Student: A phenylalanine on one strand of our target, a DUF3992 domain-containing protein from Bacillales, sits beneath a helix of the starting minibinder.

Target: MTCKNFNHSCPDRPQEETLTFSNCTPVSGSNPPTSLNTILHVDDEITAVVAFSLENTGDNDIHLTVTFSDGDPAFTNTVEVGSSLAGVFANVREITIHSDGSPITGIFKYQITYTFDV

Starting binder: MSSEMDLDEEYEEKLLKKLERILSKMEKRAEEVRKKVEEEGDELEKNELDNLEIQIEALKEFIEKYRRRRRRR

Predicted structure:
Amino acid sequence: MTCKNFNHSCPDRPQEETLTFSNCTPVSGSNPPTSLNTILHVDDEITAVVAFSLENTGDNDIHLTVTFSDGDPAFTNTVEVGSSLAGVFANVREITIHSDGSPITGIFKYQITYTFDV
Amino acid sequence: MSSEMDLDEEYEEKLLKKLERILSKMEKRAEEVRKKVEEEGDELEKNELDNLEIQIEALKEFIEKYRRRRRRR
């Protein structure tokens, strides 16, 4: 009975630990769709939520793909010249960019939250 | 009292072991990517390497913070 036992402890530890960090990097490439230009790879034992933006600072469209660790279909989008894409994605495995062989450049900003289950 | 401390220690030890294993895998991947950049002159892989190194450093700091907390106990 809880009314007489106020020593009921809250959980001493969360059931999961998290690590959150952010970075901003320039990215570039000139690869066709058949070549990977990975800009972010997450280890397969990490569950990661990624909030990111990709700003297209170059002269050609950037084709972006997000793949997921749970087998969901990849997210694809084209970031047109002078535009940006922003989103929040769960269970991210990889983020890649490519072009149709033309040079691309951008600014990739992200915040990652790792969750470790133990 | 002692059993609660044992469970906390067991949880933290399991977490640290898992984090160290993940770090090792990330460092191995970074070394593989770095070799490709250096040996092939392939700058396309530099994007991944830069962001992988940031992830590695963040994880190292997290692990060290955890180890420091355990040593104080």
């Amino acid at each position: 009975m809880t009314c007489k036992n106020f020593n009921h402890s809250c959980p001493d530890r969360p059931q999961e630990e998290t690590l959150t960090f952010s970075n901003c990097t320039p990215v570039s490439g000139s690869n066709p769709p058949t070549s990977l230009n990975t800009i972010l790879h997450v280890d397969d034992e990490i569950t990661a939520v990624v909030a990111f933006s990709l700003e297209n600072t170059g002269d050609n469209d950037i084709h972006l793909t997000v793949t997921f660790s749970d087998g969901d279909p990849a997210f694809t989008n084209t970031v047109e010249v002078g535009s940006s894409l922003a989103g929040v994605f769960a269970n991210v495995r990889e983020i890649t960019i490519h072009s149709d062989g033309s040079p691309i450049t951008g600014i990739f900003k992200y915040q990652i939250t790792y969750t470790f289950d133990v | 009292m002692s059993s609660e401390m044992d469970l906390d220690e067991e949880y933290e030890e399991k977490l640290l072991k898992k984090l160290e294993r993940i770090l090792s895998k990330m460092e191995k991947r970074a070394e593989e990517v770095r070799k490709k950049v250096e040996e092939e002159g392939d700058e396309l892989e530099k994007n991944e390497l830069d962001n992988l190194e940031i992830q590695i450093e963040a994880l190292k700091e997290f692990i060290e913070k955890y180890r420091r907390r355990r040593r104080r106990r």

Tutor: That is target Phe21. However plausible they seem, all structures and binding effects here are computed, not measured.

Student: In the binder, Arg29 pairs with target Glu94 and touches His41, Leu44 meets target Gly29, and Asn47 hydrogen-bonds to target Ser28 and Asn37. Is mutating Arg29 to Asp, Leu44 to His and Asn47 to Leu beneficial?

Tutor: No, it is predicted to be detrimental. His44 adds target Asn37, but Leu47 forfeits the hydrogen bonds, and Asp29 trades a salt bridge for probable repulsion from target Asp43. The starting design remains our template.

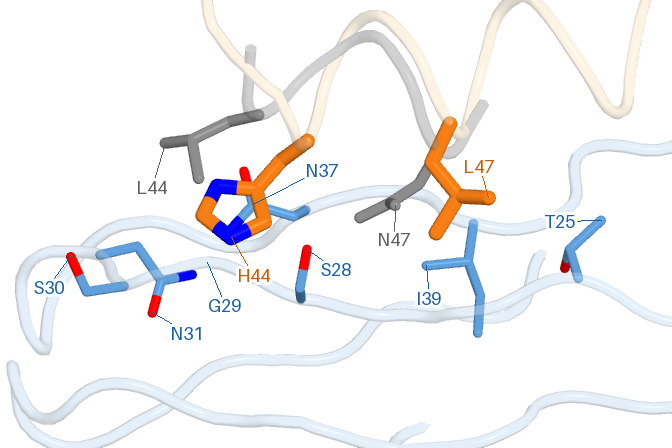
Binder Asn47 to Leu and Leu44 to His near target Ser28, Gly29 and Asn37, with old side chains gray, new ones orange and target residues blue. Each close-up shows one of several predicted models, with close polar atoms joined by dashes; a bond that most other predictions lack is treated as absent in the text.

Student: Binder Tyr11 touches target Val118, Leu44 touches Gly29, and Asn51 hydrogen-bonds to Thr25, Ile39 and Tyr110. Is Tyr11 to Phe, Leu44 to Phe and Asn51 to Val a gain, a loss or neutral?

Tutor: A predicted gain, and the new template. Phe11 adds target Pro14 and Gln15, Phe44 reaches Ile97 and Ile104, and Val51 nestles against Ile39, Phe108 and Tyr110. Together they probably bury more nonpolar surface.

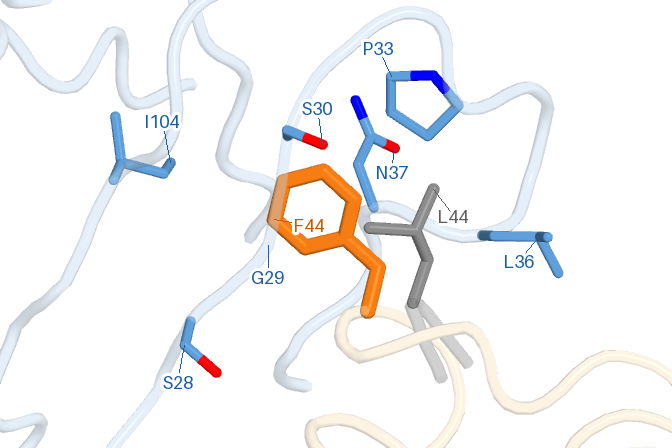
Binder Leu44 to Phe near target Gly29, Asn37 and Ile104.

Student: With Phe44 and Val51 so placed, and Ala58 on target Phe21, would Phe44 to His, Val51 to Phe and Ala58 to Gln grip more firmly?

Tutor: No, about as firmly in the prediction. His44 touches only target Ser35, Phe51 meets Phe21, Leu40 and Tyr110, and Gln58 stays on Phe21. Packing gained may offset packing lost.

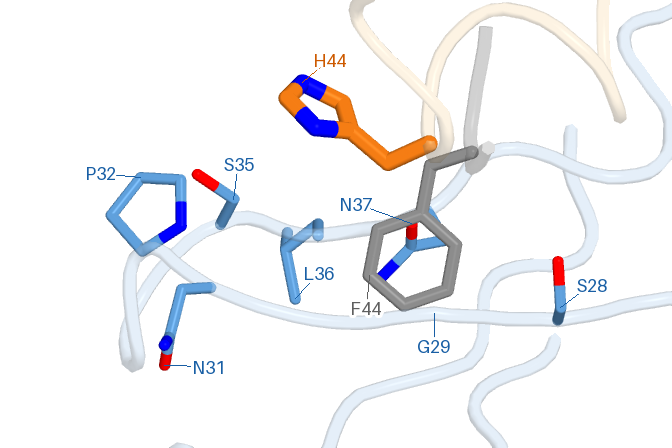
Binder Phe44 to His near target Ser35 and Asn37.

Student: Binder Leu7 and Glu45 lack steady contacts, while Met26 grazes target Ile46 and Tyr114. Do Leu7 to Val, Met26 to Ala and Glu45 to Asp raise, lower or preserve binding?

Tutor: They preserve computed binding. No replacement engages the target steadily, suggesting these positions contribute little.

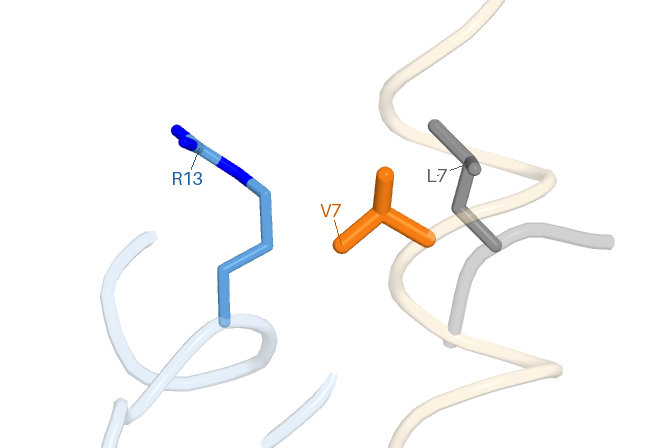
Binder Leu7 to Val near target Arg13.

Student: Binder Lys25 pairs with target Asp43, Asp44 and Glu45, Asp50 brushes Thr25, and Arg69 has no steady partner. If I can only afford improvements, does Lys25 to Arg, Asp50 to Ser and Arg69 to Gln qualify?

Tutor: It doesn't; predicted binding is flat. Ser50 hydrogen-bonds to target Thr25, and Arg25 still pairs with Asp43 and Glu45, so either positive residue seems to suit this acidic loop.

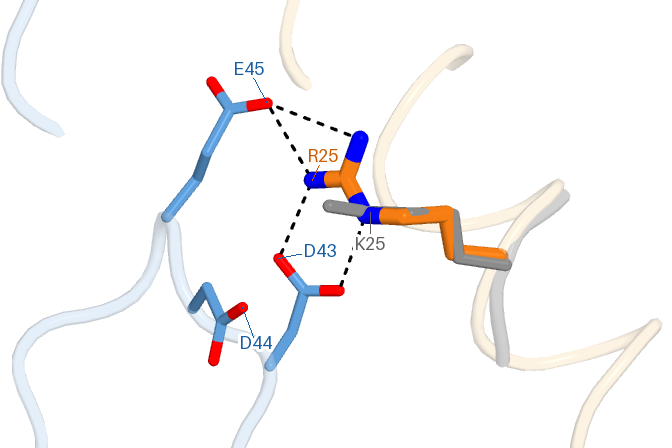
Binder Lys25 to Arg beside target Asp43, Asp44 and Glu45.

Student: Binder Arg29 pairs with target Glu94, Ile54 covers Phe21 and Asn23, and Ala58 also meets Phe21. Rate Arg29 to Gln, Ile54 to Asn and Ala58 to Trp: helps, hurts or neutral?

Tutor: It hurts modelled binding badly. Gln29 loses the salt bridge, Asn54 hydrogen-bonds to target Tyr110, and Trp58 rests on Phe21. Lost charge, lost nonpolar cover and added bulk could each contribute.

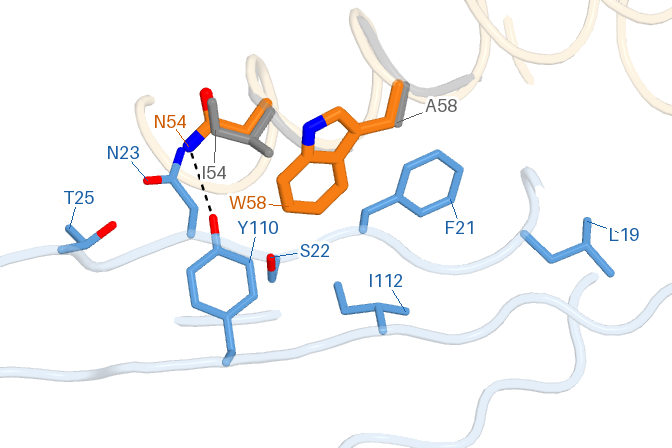
Binder Ala58 to Trp and Ile54 to Asn near target Phe21, Asn23 and Tyr110.

Student: Binder Lys25 and Arg29 make their salt bridges, and Glu48 leans on target Thr38. Can Lys25 to Arg, Arg29 to Asn and Glu48 to Pro be considered beneficial?

Tutor: No, the predicted effect is detrimental. Arg25 stays on the acidic loop, but Asn29 merely grazes target His41. Losing Glu94 probably costs, and Pro48, though still on Thr38, may strain its helix.

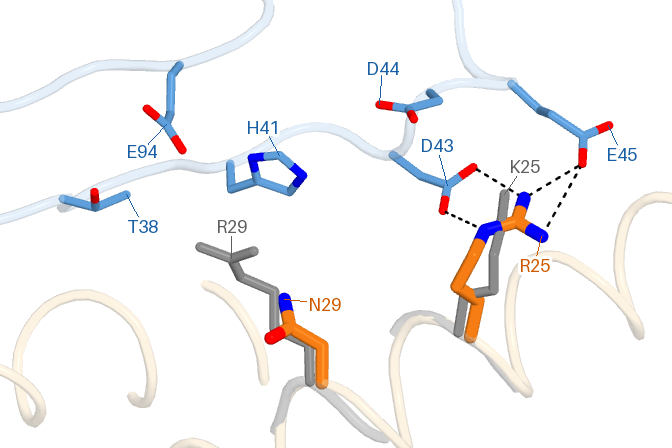
Binder Lys25 to Arg and Arg29 to Asn near target His41, Asp43 and Glu94.

Student: Take those same salt bridges, plus Phe44's contact with target Ile97 and Ile104. How would you label Lys25 to Val, Arg29 to Ala and Phe44 to His?

Tutor: A large predicted loss. The binder cannot be placed reliably, so its contacts are unknown. Removing both positive charges opposite acidic residues is a plausible cause.

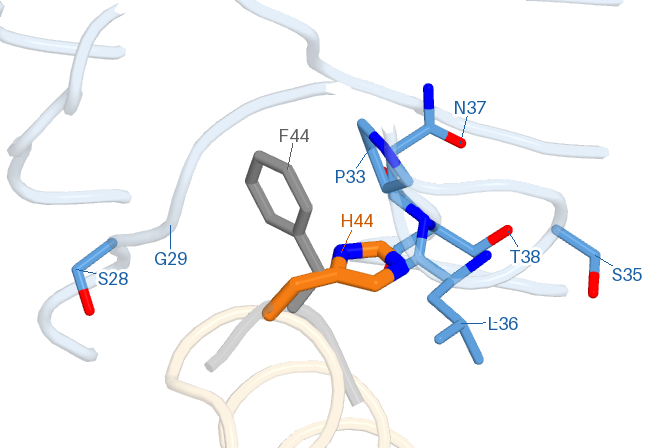
Binder Phe44 to His, overlaid on the template's pose, near target Gly29 and Asn37.

Student: Binder Phe44 meets those isoleucines, Asp50 skims target Thr25, and Tyr66 touches Glu17. Would Phe44 to Trp, Asp50 to Arg and Tyr66 to Val hold more firmly?

Tutor: Yes, more firmly by prediction, and this becomes the template. Trp44 keeps both isoleucines, adds target Pro33 and hydrogen-bonds to Asn31's backbone. Arg50 bonds to target Pro26's backbone, while Val66 loses contact. The new bonds may explain it, but no mutation is isolated.

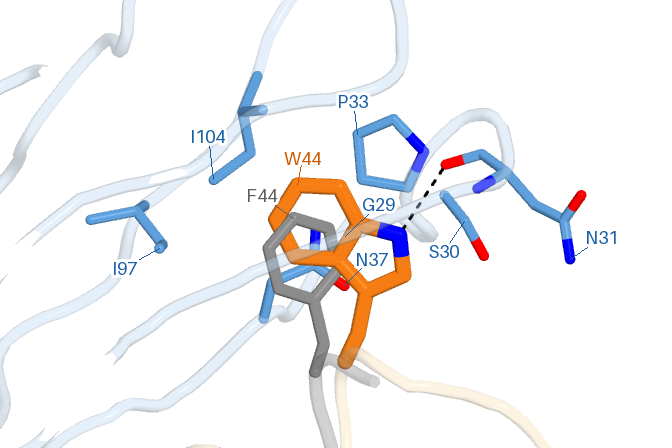
Binder Phe44 to Trp among target Asn31, Pro33, Ile97 and Ile104.

Student: With Trp44 there, Leu7 grazing target Arg13 and Lys25 on the acidic loop, what do Leu7 to Ala, Lys25 to Arg and Trp44 to Leu do to binding?

Tutor: They are expected to preserve it. Ala7 has no steady partner, Arg25 pairs with target Asp43 and Glu45, and Leu44 touches Gly29, Asn31 and Asn37. Reaching the isoleucines is apparently dispensable here.

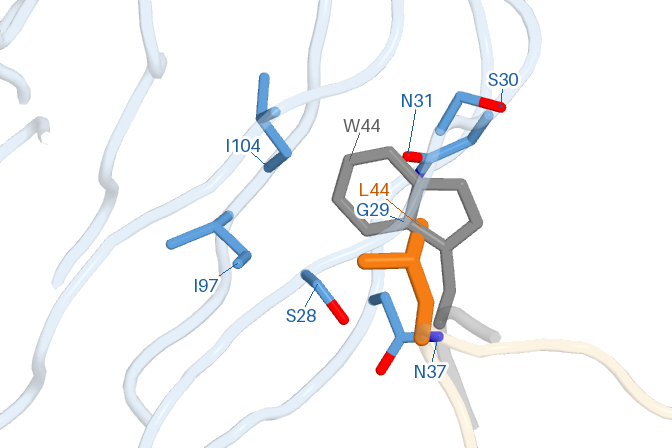
Binder Trp44 to Leu near target Gly29, Asn31 and Asn37.

Student: Binder Leu16 makes no lasting contact, Ile22 lies against target Asp43, Glu45, Ile46 and Phe116, and Ile54 covers Phe21. How do you rate Leu16 to Ile, Ile22 to Thr and Ile54 to Val?

Tutor: They hurt predicted binding severely, leaving no trustworthy arrangement to inspect. Small, polar threonine may suit target Ile46 and Phe116 poorly, though the other mutations could contribute.

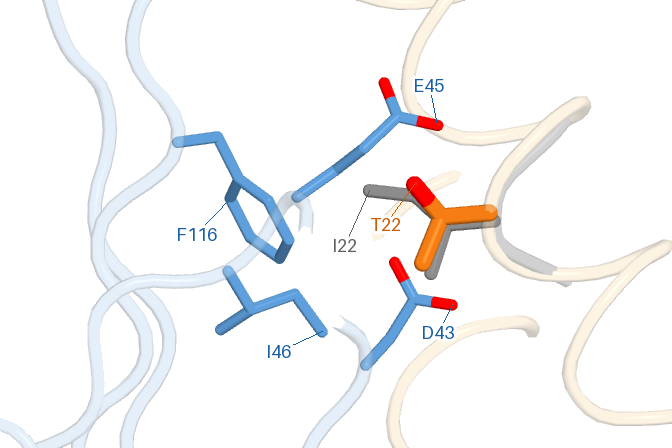
Binder Ile22 to Thr, overlaid on the template's pose, near target Ile46 and Phe116.

Student: Binder Lys18 bonds to target Asp117's backbone, Arg21 pairs with Glu45, and Arg29 with Glu94. Are Lys18 to Arg, Arg21 to Gln and Arg29 to Glu beneficial?

Tutor: No, they are detrimental in the model. Arg18 bonds to the backbones of target Glu45 and Asp117, but both salt bridges vanish. This acidic surface probably prefers a more positive partner.

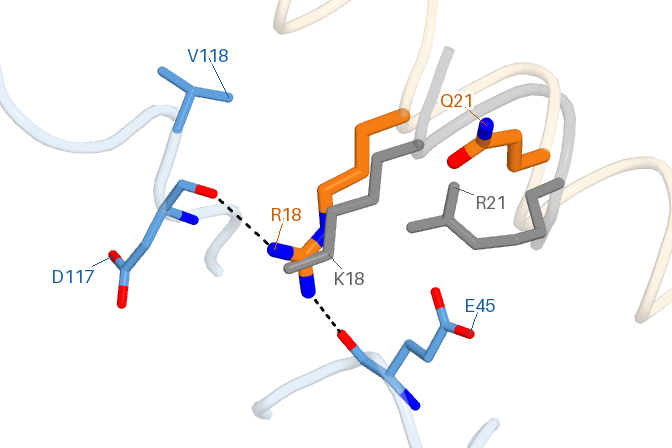
Binder Lys18 to Arg and Arg21 to Gln near target Glu45 and Asp117.

Student: Binder Asp8 pairs with target Arg13, Leu19 touches Phe116, and Ile54 covers Phe21 and Asn23. Gain, loss or neutral for Asp8 to Glu, Leu19 to Val and Ile54 to Val?

Tutor: Neutral, as computed. Glu8 loses the pairing, but both valines keep their partners, and Val54 adds target Tyr110. That tolerance points toward Thr22 as the earlier problem.

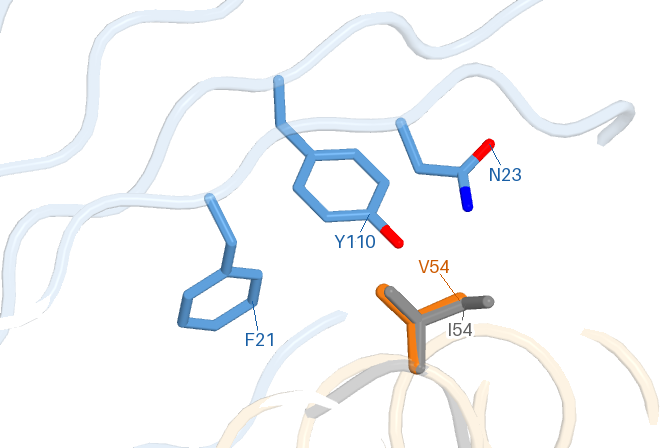
Binder Ile54 to Val near target Phe21, Asn23 and Tyr110.

Student: Binder Leu7 skims target Arg13, Lys25 faces the acidic loop, and Glu43 hydrogen-bonds to target Ser28. Does Leu7 to Ala, Lys25 to Arg and Glu43 to Asn earn a place in my budget?

Tutor: It doesn't; expected binding is level. Ala7 loses touch, Arg25 keeps the charge, and Asn43 bonds to target Ser30's backbone, perhaps an even exchange.

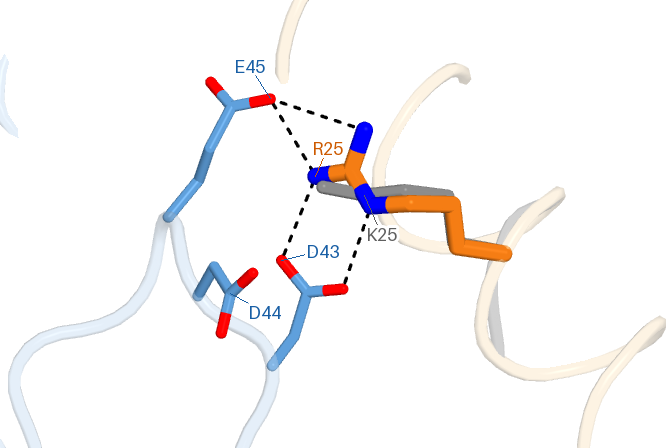
Binder Lys25 to Arg facing target Asp43, Asp44 and Glu45.

Student: Binder Glu43 bonds to target Ser28, Val51 sits against Ile39, Leu40, Phe108 and Tyr110, and Gln55 hydrogen-bonds to His41 and Tyr114. Would Glu43 to Gln, Val51 to Ala and Gln55 to Thr tighten the hold?

Tutor: No, the predicted hold is looser. Gln43 keeps target Ser28, but Ala51 scarcely reaches its patch, and Thr55 touches Phe21 and Tyr114 without those hydrogen bonds. The shorter side chains probably underfill the interface.

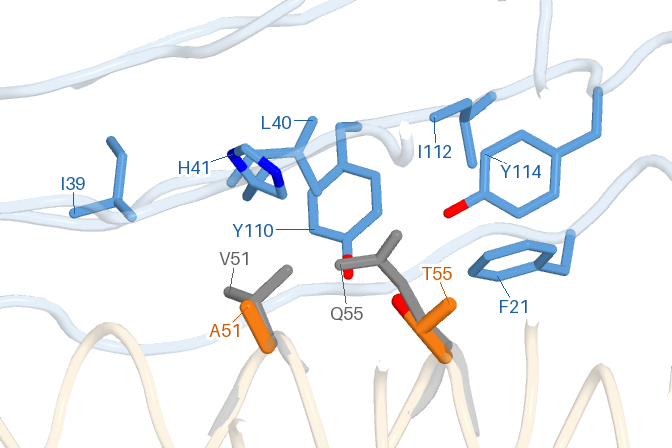
Binder Gln55 to Thr and Val51 to Ala near target Ile39, His41 and Tyr114.

Student: Binder Gln55 has those bonds, Leu7 brushes target Arg13, and Leu59 touches Phe116. Do Leu7 to Ala, Gln55 to His and Leu59 to Val raise, lower or preserve binding?

Tutor: They preserve modelled binding. Ala7 still brushes target Arg13, and Val59 shifts to Tyr114. His55 meets target Phe21 and hydrogen-bonds to Tyr110 and Tyr114, plausibly doing glutamine's job.

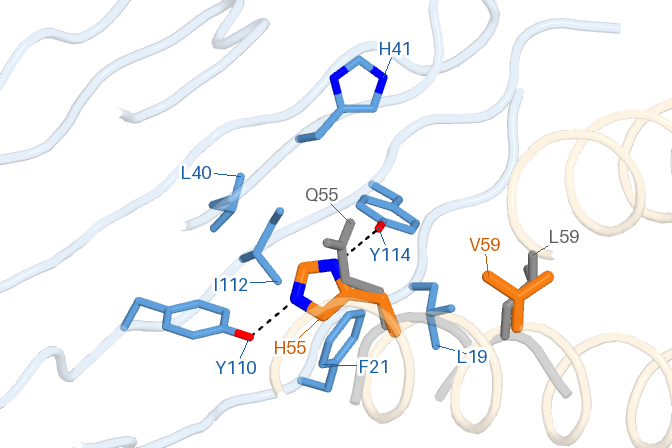
Binder Gln55 to His and Leu59 to Val near target Phe21, Tyr110 and Tyr114.

Student: Which design comes out best overall?

Tutor: The template carrying Phe11, Trp44, Arg50, Val51 and Val66: MSSEMDLDEEFEEKLLKKLERILSKMEKRAEEVRKKVEEEGDEWEKNELRVLEIQIEALKEFIEKVRRRRRRR

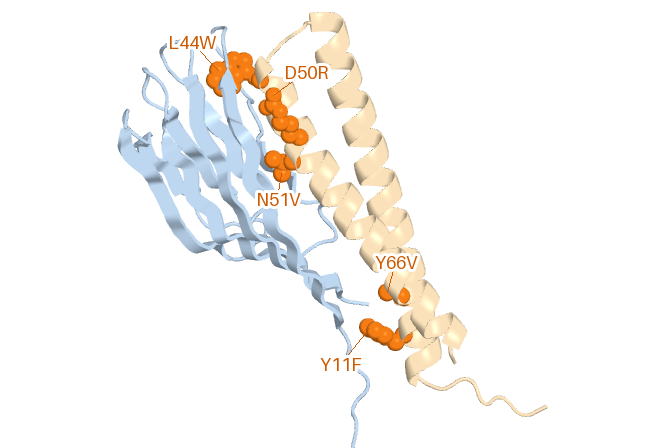
The final complex, with the target pale blue, the binder pale orange and side chains that differ from the start as orange spheres.

Student: What does this target want from a binder?

Tutor: The predictions favor a nonpolar core: binder Ile22 against target Ile46 and Phe116, valine or something larger at 51 against Tyr110, and isoleucine or valine at 54 over Phe21. Binder position 55 suits glutamine or histidine, which both pack and hydrogen-bond. At the edges, binder Phe11, Trp44 and Arg50 accompany the gains, though leucine also serves at 44.

They also favor positive charge at binder positions 21, 25 and 29, facing the target's acidic loop and Glu94. Every variant replacing Arg29 fares worse, although none changes it alone and one neutral variant loses its contacts. Since mutations always come in groups, the cautions are inferences: avoid removing those charges, making 22 or 54 polar, or shrinking 51 and 55 together.